Mutating a minibinder against an N-acetyltransferase domain-containing protein

The target is an N-acetyltransferase domain-containing protein: MPDCEISFNLSRIDFRSTSDLLMASYWGSGRSDETHRRAFANSLCAGAYIGGKQVGFGRAITDRTVFAYLADIIVWPEHRGRGIGTRLVQALIDHPDCKTVTHWSLATNDAHSVYEKLGFKPSTDGRYMRLDRIAPAE

The starting minibinder is: MTTEERLEKIVKRMKEIGIDDEEAEEFAQMLLTDYPGLQDVFIQVLEDVLESNDKDEMKFIMKQIKEVIKQ

The predicted pose of the binder on its target:
């Protein structure tokens, strides 16, 4: 795992940089800052940091009980290929508030091996993946 | 917006990206069943996914929501 800090404190997210990077991605073009402000406020958001500087972002849309959809997992270009995306997803799926969440879903064009290492499996031909896990006993 | 207003907008968008009219209407009717704590998250995910204008992603998430509801 790469040597970075993961934080779920939304106030630490560099909104300008994160929103710009997402709008430049193949899935986020056409979005607005307003869309991102609403999305981040309504999601469990994670930031990845090296030396206090943000190098990654990810979020989960979730009721924190049964269902979660992973969205906007993205790593700053100069830090890609170092396992930071895996670290972000691992932290989201292991978040203490989400211990009972048994169904995790996502779409990806090009990062299947990252999610497969975390136990996600393809759901259909290609883009879509899910993780089903057994909720811990009380 | 009310839950019904959000779902009407979602159905209109689903049809615009190519989801079968009856399939979209039936899915929205299913979601009108009250699922405290889940209804809002499902609607948020649908709204998020519609931003991509991708029929196949929408069909994928509709299937996942149906599976969760059936459990």
């Amino acid at each position: 795992m790469p040597d970075c800090e993961i934080s779920f404190n939304l106030s630490r997210i560099d909104f300008r940089s994160t929103s710009d990077l997402l709008m430049a991605s193949y899935w986020g073009s056409g979005r607005s800052d307003e869309t991102h402000r609403r999305a981040f406020a309504n999601s469990l958001c994670a930031g990845a940091y090296i030396g206090g500087k943000q190098v990654g972002f990810g979020r989960a849309i979730t009721d924190r009980t049964v269902f979660a959809y992973l969205a906007d997992i993205i790593v700053w270009p100069e830090h890609r290929g170092r396992g930071i995306g895996t670290r972000l997803v691992q932290a989201l799926i292991d978040h203490p508030d989400c211990k009972t969440v048994t169904h995790w879903s996502l779409a990806t064009n090009d990062a299947h091996s990252v999610y497969e290492k975390l136990g996600f499996k393809p759901s259909t031909d290609g883009r879509y993946m899910r993780l089903d896990r057994i909720a811990p006993a009380e | 917006m009310t839950t019904e207003e959000r779902l009407e907008k979602i159905v209109k968008r689903m049809k615009e990206i190519g989801i079968d009219d009856e399939e979209a209407e039936e899915f929205a009717q299913m979601l009108l069943t009250d699922y405290p704590g889940l209804q809002d998250v499902f609607i948020q995910v649908l709204e998020d996914v519609l931003e991509s204008n991708d029929k196949d992603e929408m069909k994928f998430i509709m299937k996942q929501i149906k599976e969760v509801i059936k459990q």

All structures and binding changes here are computed predictions, not measurements.

1. The model says E57H leaves the interface intact. On the binder's helix 4, histidine does what glutamate did, hydrogen bonding to the target's Y69 and the backbone of Y128 while lying against A107 and Y128. A negative charge therefore seems dispensable here. The starting design remains the parent, the best design so far and the base for the next mutant.

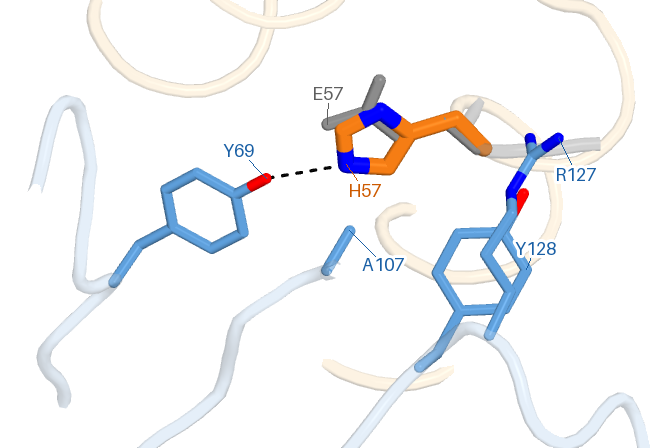
E57H, with the old side chain gray, the new one orange, and target residues Y69, A107, R127 and Y128 blue. Throughout, dashed lines are the polar contacts of just the one model drawn; the text goes by what most predictions agree on, which may be fewer bonds.

2. Compared with the parent, the binder carrying L38I shows no real change in predicted affinity. On helix 3, isoleucine keeps leucine's contact with the target's V66 but loses the one with D63, which apparently matters little. The parent keeps L38.

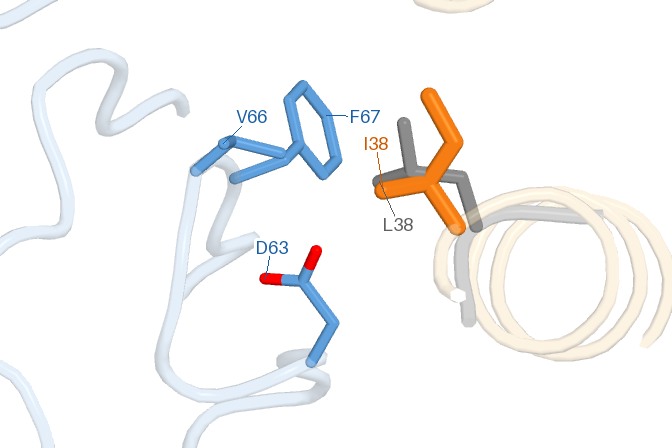
L38I with target residues D63, V66 and F67.

3. The Q44P mutant is predicted to bind less tightly than the parent. Q44 only grazes the target's N42 and I61, yet the mutant cannot be placed reliably on the target. Proline lacks the backbone hydrogen bond donor a helix needs, so it probably disturbs helix 3. Q44 stays.

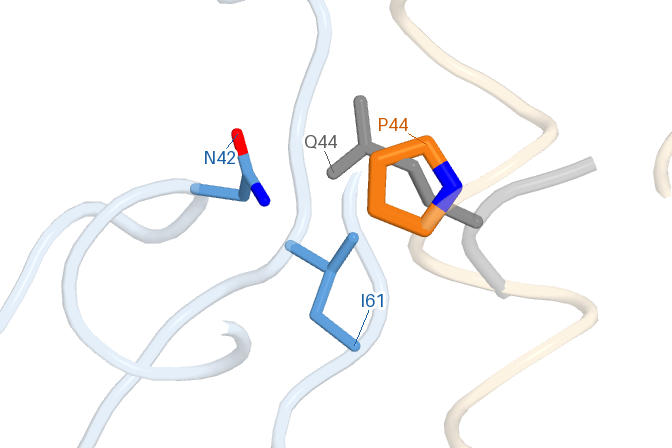
Q44P with target residues N42 and I61.

4. D48Y likely makes a far better binder than the parent. The aspartate on helix 3 formed a salt bridge with the target's R59 and touched I61. Tyrosine gives up the bridge, but spreads across R31, I61, Y69, A71 and D72 and hydrogen bonds to the D72 backbone. A large ring with a polar tip seems to fill this partly hydrophobic patch much better than a short acid. This mutant becomes the parent.

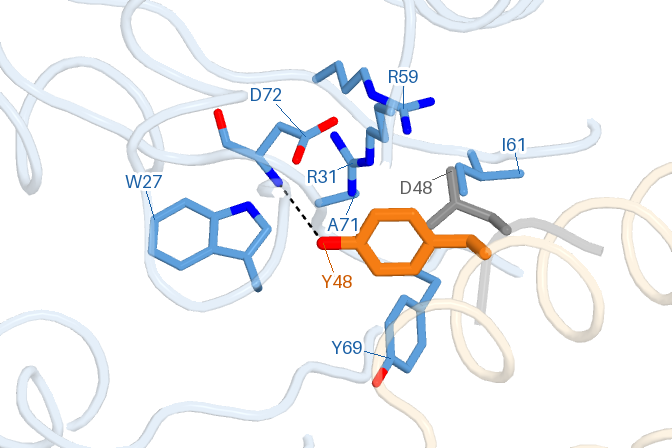
D48Y with target residues R31, R59, I61, Y69, A71 and D72.

5. The affinity of the D34V, F60W mutant is estimated to be higher than the parent's. On helix 4, tryptophan keeps phenylalanine's contacts with the target's S105 and Y128 and trades S123 for the more hydrophobic M129. Loop position 34 has no lasting contact in either form. Elsewhere, binder Q44 gains contact with target I61, and binder R6 no longer sits near the like-charged target R38. The larger ring is a plausible cause, but neither mutation is tested alone. Both carry forward.

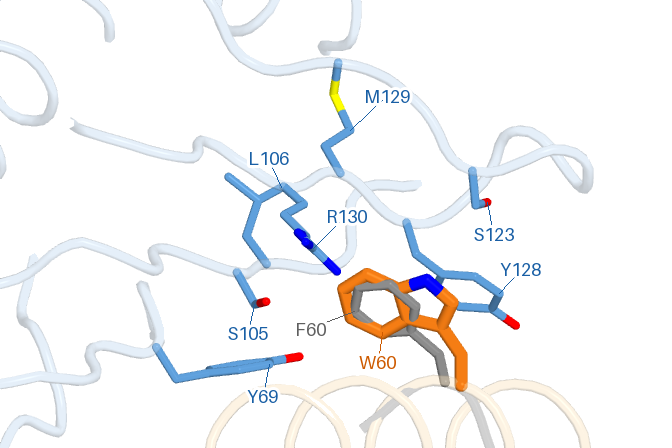
F60W with target residues S105, S123, Y128 and M129.

6. V45T appears to impair binding in the model. Valine on helix 3 rests against the target's I61 and Y69. Threonine touches F67 and Y69 instead, and binder E57 loses its hydrogen bond to Y69. The two side chains are similar in size, so the likely trouble is a hydroxyl among hydrophobic neighbours. V45 stays.

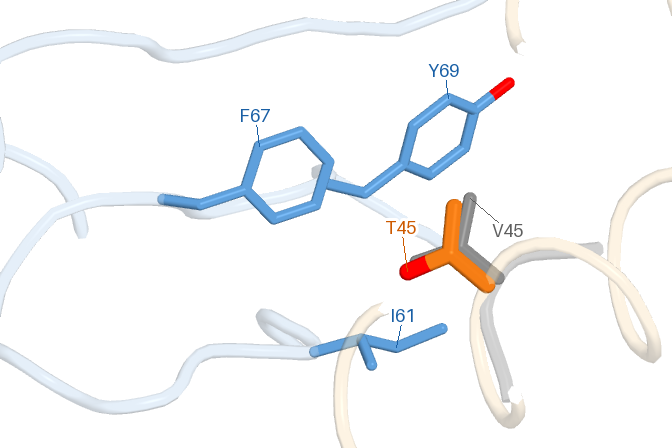
V45T with target residues I61, F67 and Y69.

7. According to the model, D56G leaves the interface about as strong as before. This helix 4 position only brushes the target's Y128 with either residue, so there seems little to lose by removing the side chain. The parent is unchanged.

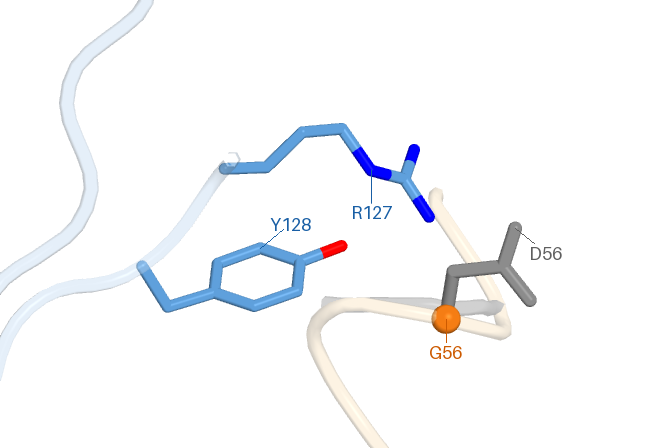
D56G with target residues R127 and Y128.

8. Against the parent, the binder carrying L38Y shows a large predicted loss of affinity. Tyrosine still meets the target's V66 but not D63, and binder V41 loses touch with target F67. Isoleucine gave up D63 without a penalty, so a better explanation is that the bulky ring unsettles the neighbouring packing. The mutation is dropped.

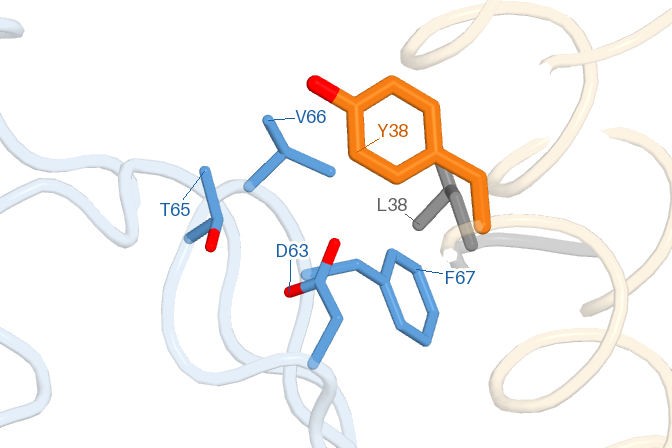
L38Y with target residues D63, T65, V66 and F67.

9. The F42N, E51D, E67D mutant is expected to bind far less tightly than the parent. On helix 3, N42 hardly reaches the target's F67, where phenylalanine sat, and the shorter D51 loses the salt bridge to R31. On helix 4, D67 keeps the bridge to R130. Binder L38, V41 and Y48 also lose contacts. The missing aromatic contact and salt bridge could both contribute, but their effects cannot be separated. None of the mutations is kept.

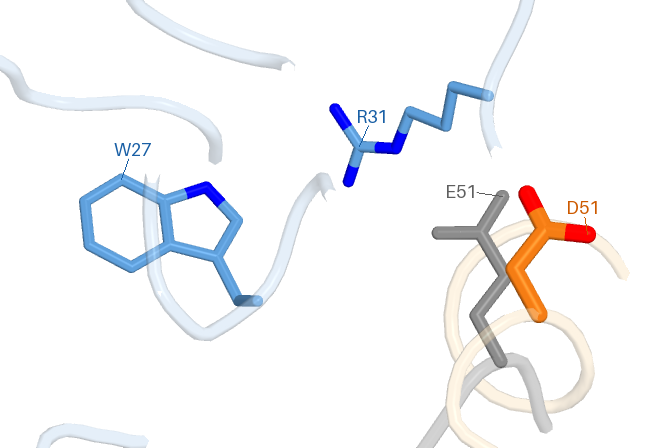
E51D with target residues W27 and R31.

10. Q64W is computed to make a far poorer binder than the parent. Glutamine on helix 4 touches the target's H103 and hydrogen bonds to R130. Tryptophan reaches F67, H103, S105 and R130 but lacks that bond. Although binder W60 gains target D125, binder V49 and E57 lose interactions with Y69, and L38 with D63. The ring may gain local contact by nudging the rest of the binder out of place. Q64 stays.

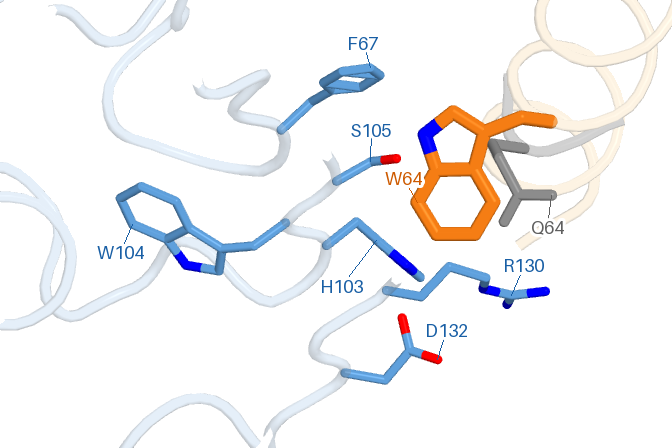
Q64W with target residues F67, H103, S105 and R130.

11. With V41K, V45W and E57F together, estimated affinity is far lower than the parent's. No dependable bound structure emerges, so only the old contacts offer clues. The valines covered the target's I61, F67 and Y69, while E57 made polar links to Y69, R127 and Y128. Adding charge and bulk to a snug hydrophobic patch while removing a polar side chain could fail in several ways. The parent stands.

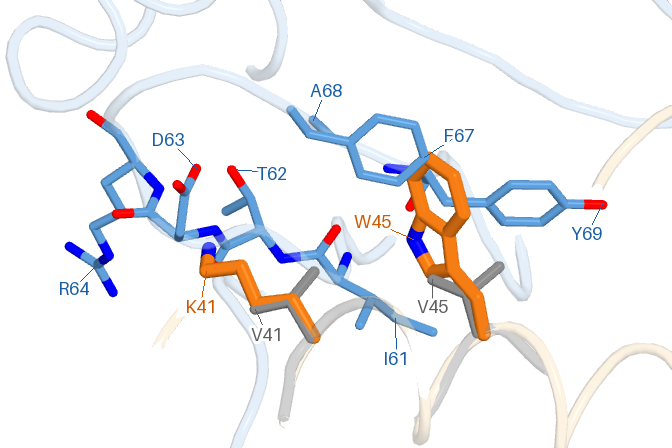
V45W and V41K laid onto the parent's pose, with target residues I61, T62, D63, F67 and Y69.

12. E57N with E67P appears to impair modelled binding. N57 keeps its contacts with the target's Y128 but loses the Y69 hydrogen bond and R127 salt bridge. P67 gives up the bridge to R130 and may also distort helix 4. The target's F67 gains contact with binder I65 and loses V41. Either mutation could be responsible, and neither is kept.

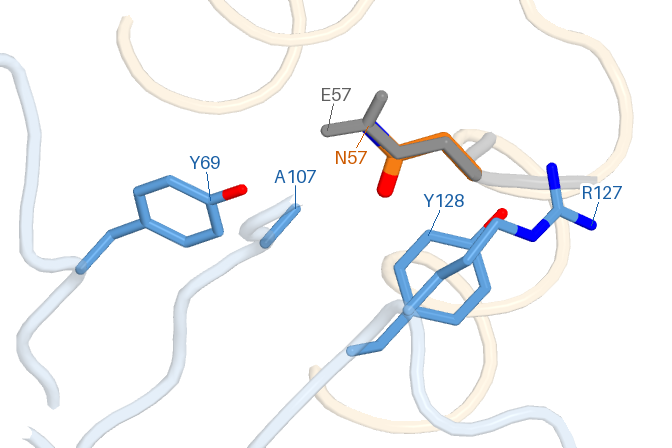
E57N with target residues Y69, A107, R127 and Y128.

13. The model says G37R, V41T and E57H together strengthen the interface. On helix 3, G37 had no persistent contact, whereas arginine lies against the target's D63 and hydrogen bonds to its backbone, despite the nearby positive R64. T41 keeps I61 and T62, loses F67, and also bonds to the D63 backbone. H57 keeps the bonds to Y69 and Y128 and exchanges the R127 salt bridge for contact with A107, while binder Y48 loses its bond to D72. Since E57H alone was neutral in the starting design, the new bonds to the D63 loop are the likelier source of the gain. All three mutations enter the parent.

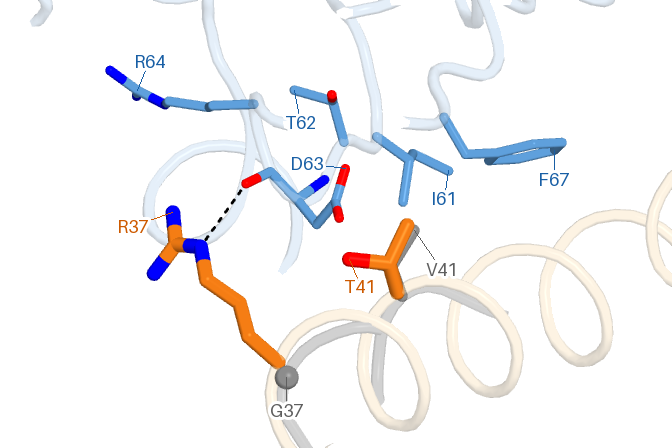
V41T and G37R with target residues I61, T62, D63, R64 and F67.

14. Relative to the new parent, the binder carrying Y35L and H57R shows a steep fall in predicted affinity. It has no reliable placement on the target. Leucine cannot make the hydrogen bond that loop residue Y35 formed with the target's D63, and arginine may be too long for histidine's spot or repelled by the target's R127. Both mutations are dropped.

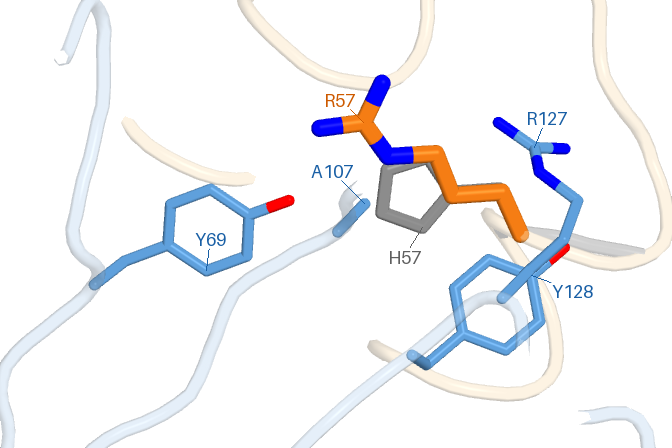
H57R laid onto the parent's pose, with target residues Y69, A107, R127 and Y128.

15. The Y35T, I61M mutant is predicted to bind about as tightly as the parent. T35 loses the bond to the target's D63, while M61 on helix 4 keeps Y69 and adds F67. The effects may be small or may cancel. That Y35 can be replaced here casts some suspicion on H57R in the previous mutant. The parent is unchanged.

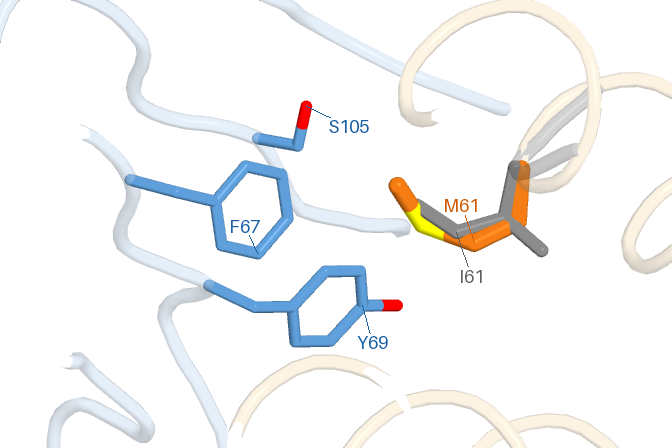
I61M with target residues F67, Y69 and S105.

16. L38K with Q44H likely gives a poorer binder than the parent. Lysine still touches the target's D63 and V66, while position 44 moves from I61 to N42. Binder Y35 loses its bond to D63, though T41 and V68 gain contacts. These mixed changes do not settle the cause, but a charge beside the target's hydrophobic V66 may be costly. Neither mutation is kept.

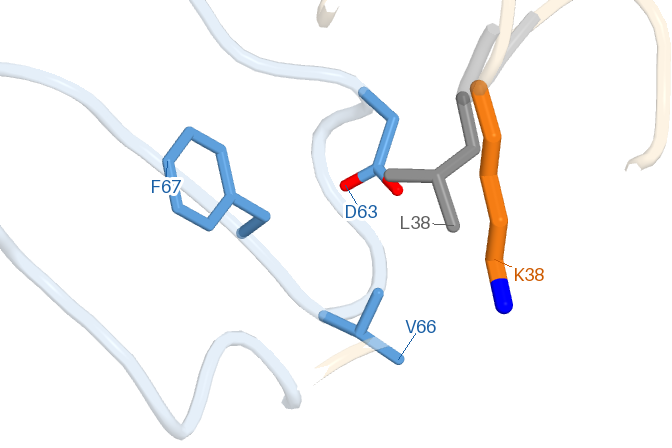
L38K with target residues D63, V66 and F67.

17. The affinity of the R37K, L38D mutant is estimated to be far below the parent's. K37 preserves arginine's interactions with the target's D63, but D38 loses V66 and puts a negative charge beside that same aspartate. Binder Y35 and H57 lose contacts while T41 and V68 gain some. Repulsion and lost packing at position 38 look like the main problem, although L38D is not tested alone. The parent stands.

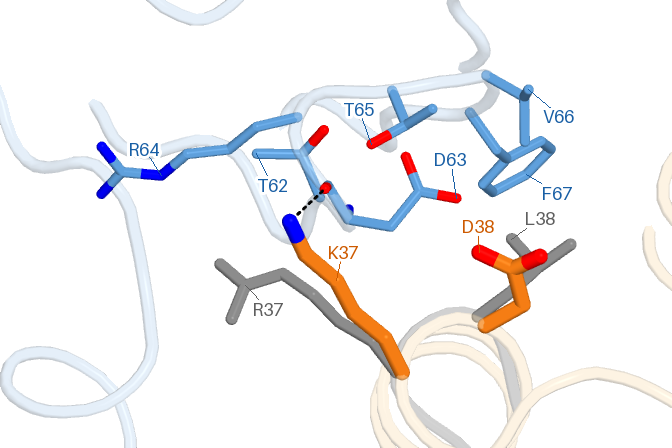
R37K and L38D with target residues D63, R64, V66 and F67.

The best design overall is mutant 13, which carries D34V, G37R, V41T, D48Y, E57H and F60W and is predicted to bind far better than the start: MTTEERLEKIVKRMKEIGIDDEEAEEFAQMLLTVYPRLQDTFIQVLEYVLESNDKDHMKWIMKQIKEVIKQ

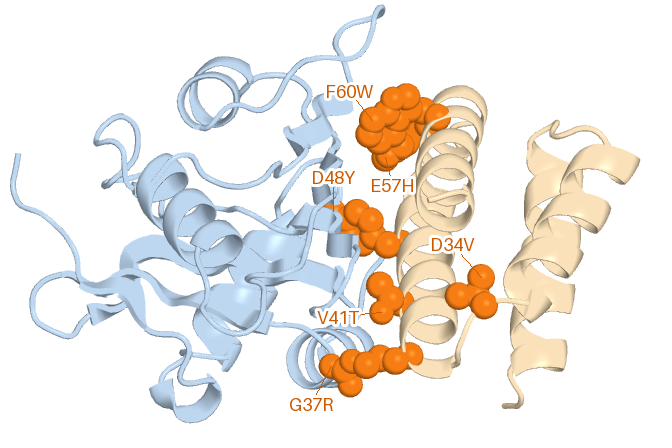
The final complex, with the target pale blue, the binder pale orange and side chains that differ from the start as orange spheres.

For this target, the predictions favor a hydrophobic face on binder helix 3: a medium aliphatic residue at 38 against the target's V66, probably an aromatic at 42 against F67, valine at 45 against I61 and Y69, and above all tyrosine at 48 across I61, Y69 and A71. On helix 4, they favor tryptophan at 60 beside the target's Y128 and M129, though that gain comes from a double mutant.

Around this core, the favored side chains are polar. Binder R37 and T41 bond to the target's D63 backbone, histidine or glutamate at 57 to Y69, and Q64 to R130, while E51, D54 and E67 pair with the target's R31, R127 and R130. The predictions argue against bulky rings at 38 or 64, a hydroxyl at 45 and proline within the binding helices. Less certainly, because the evidence comes from combined mutations, they also argue against either charge at 38.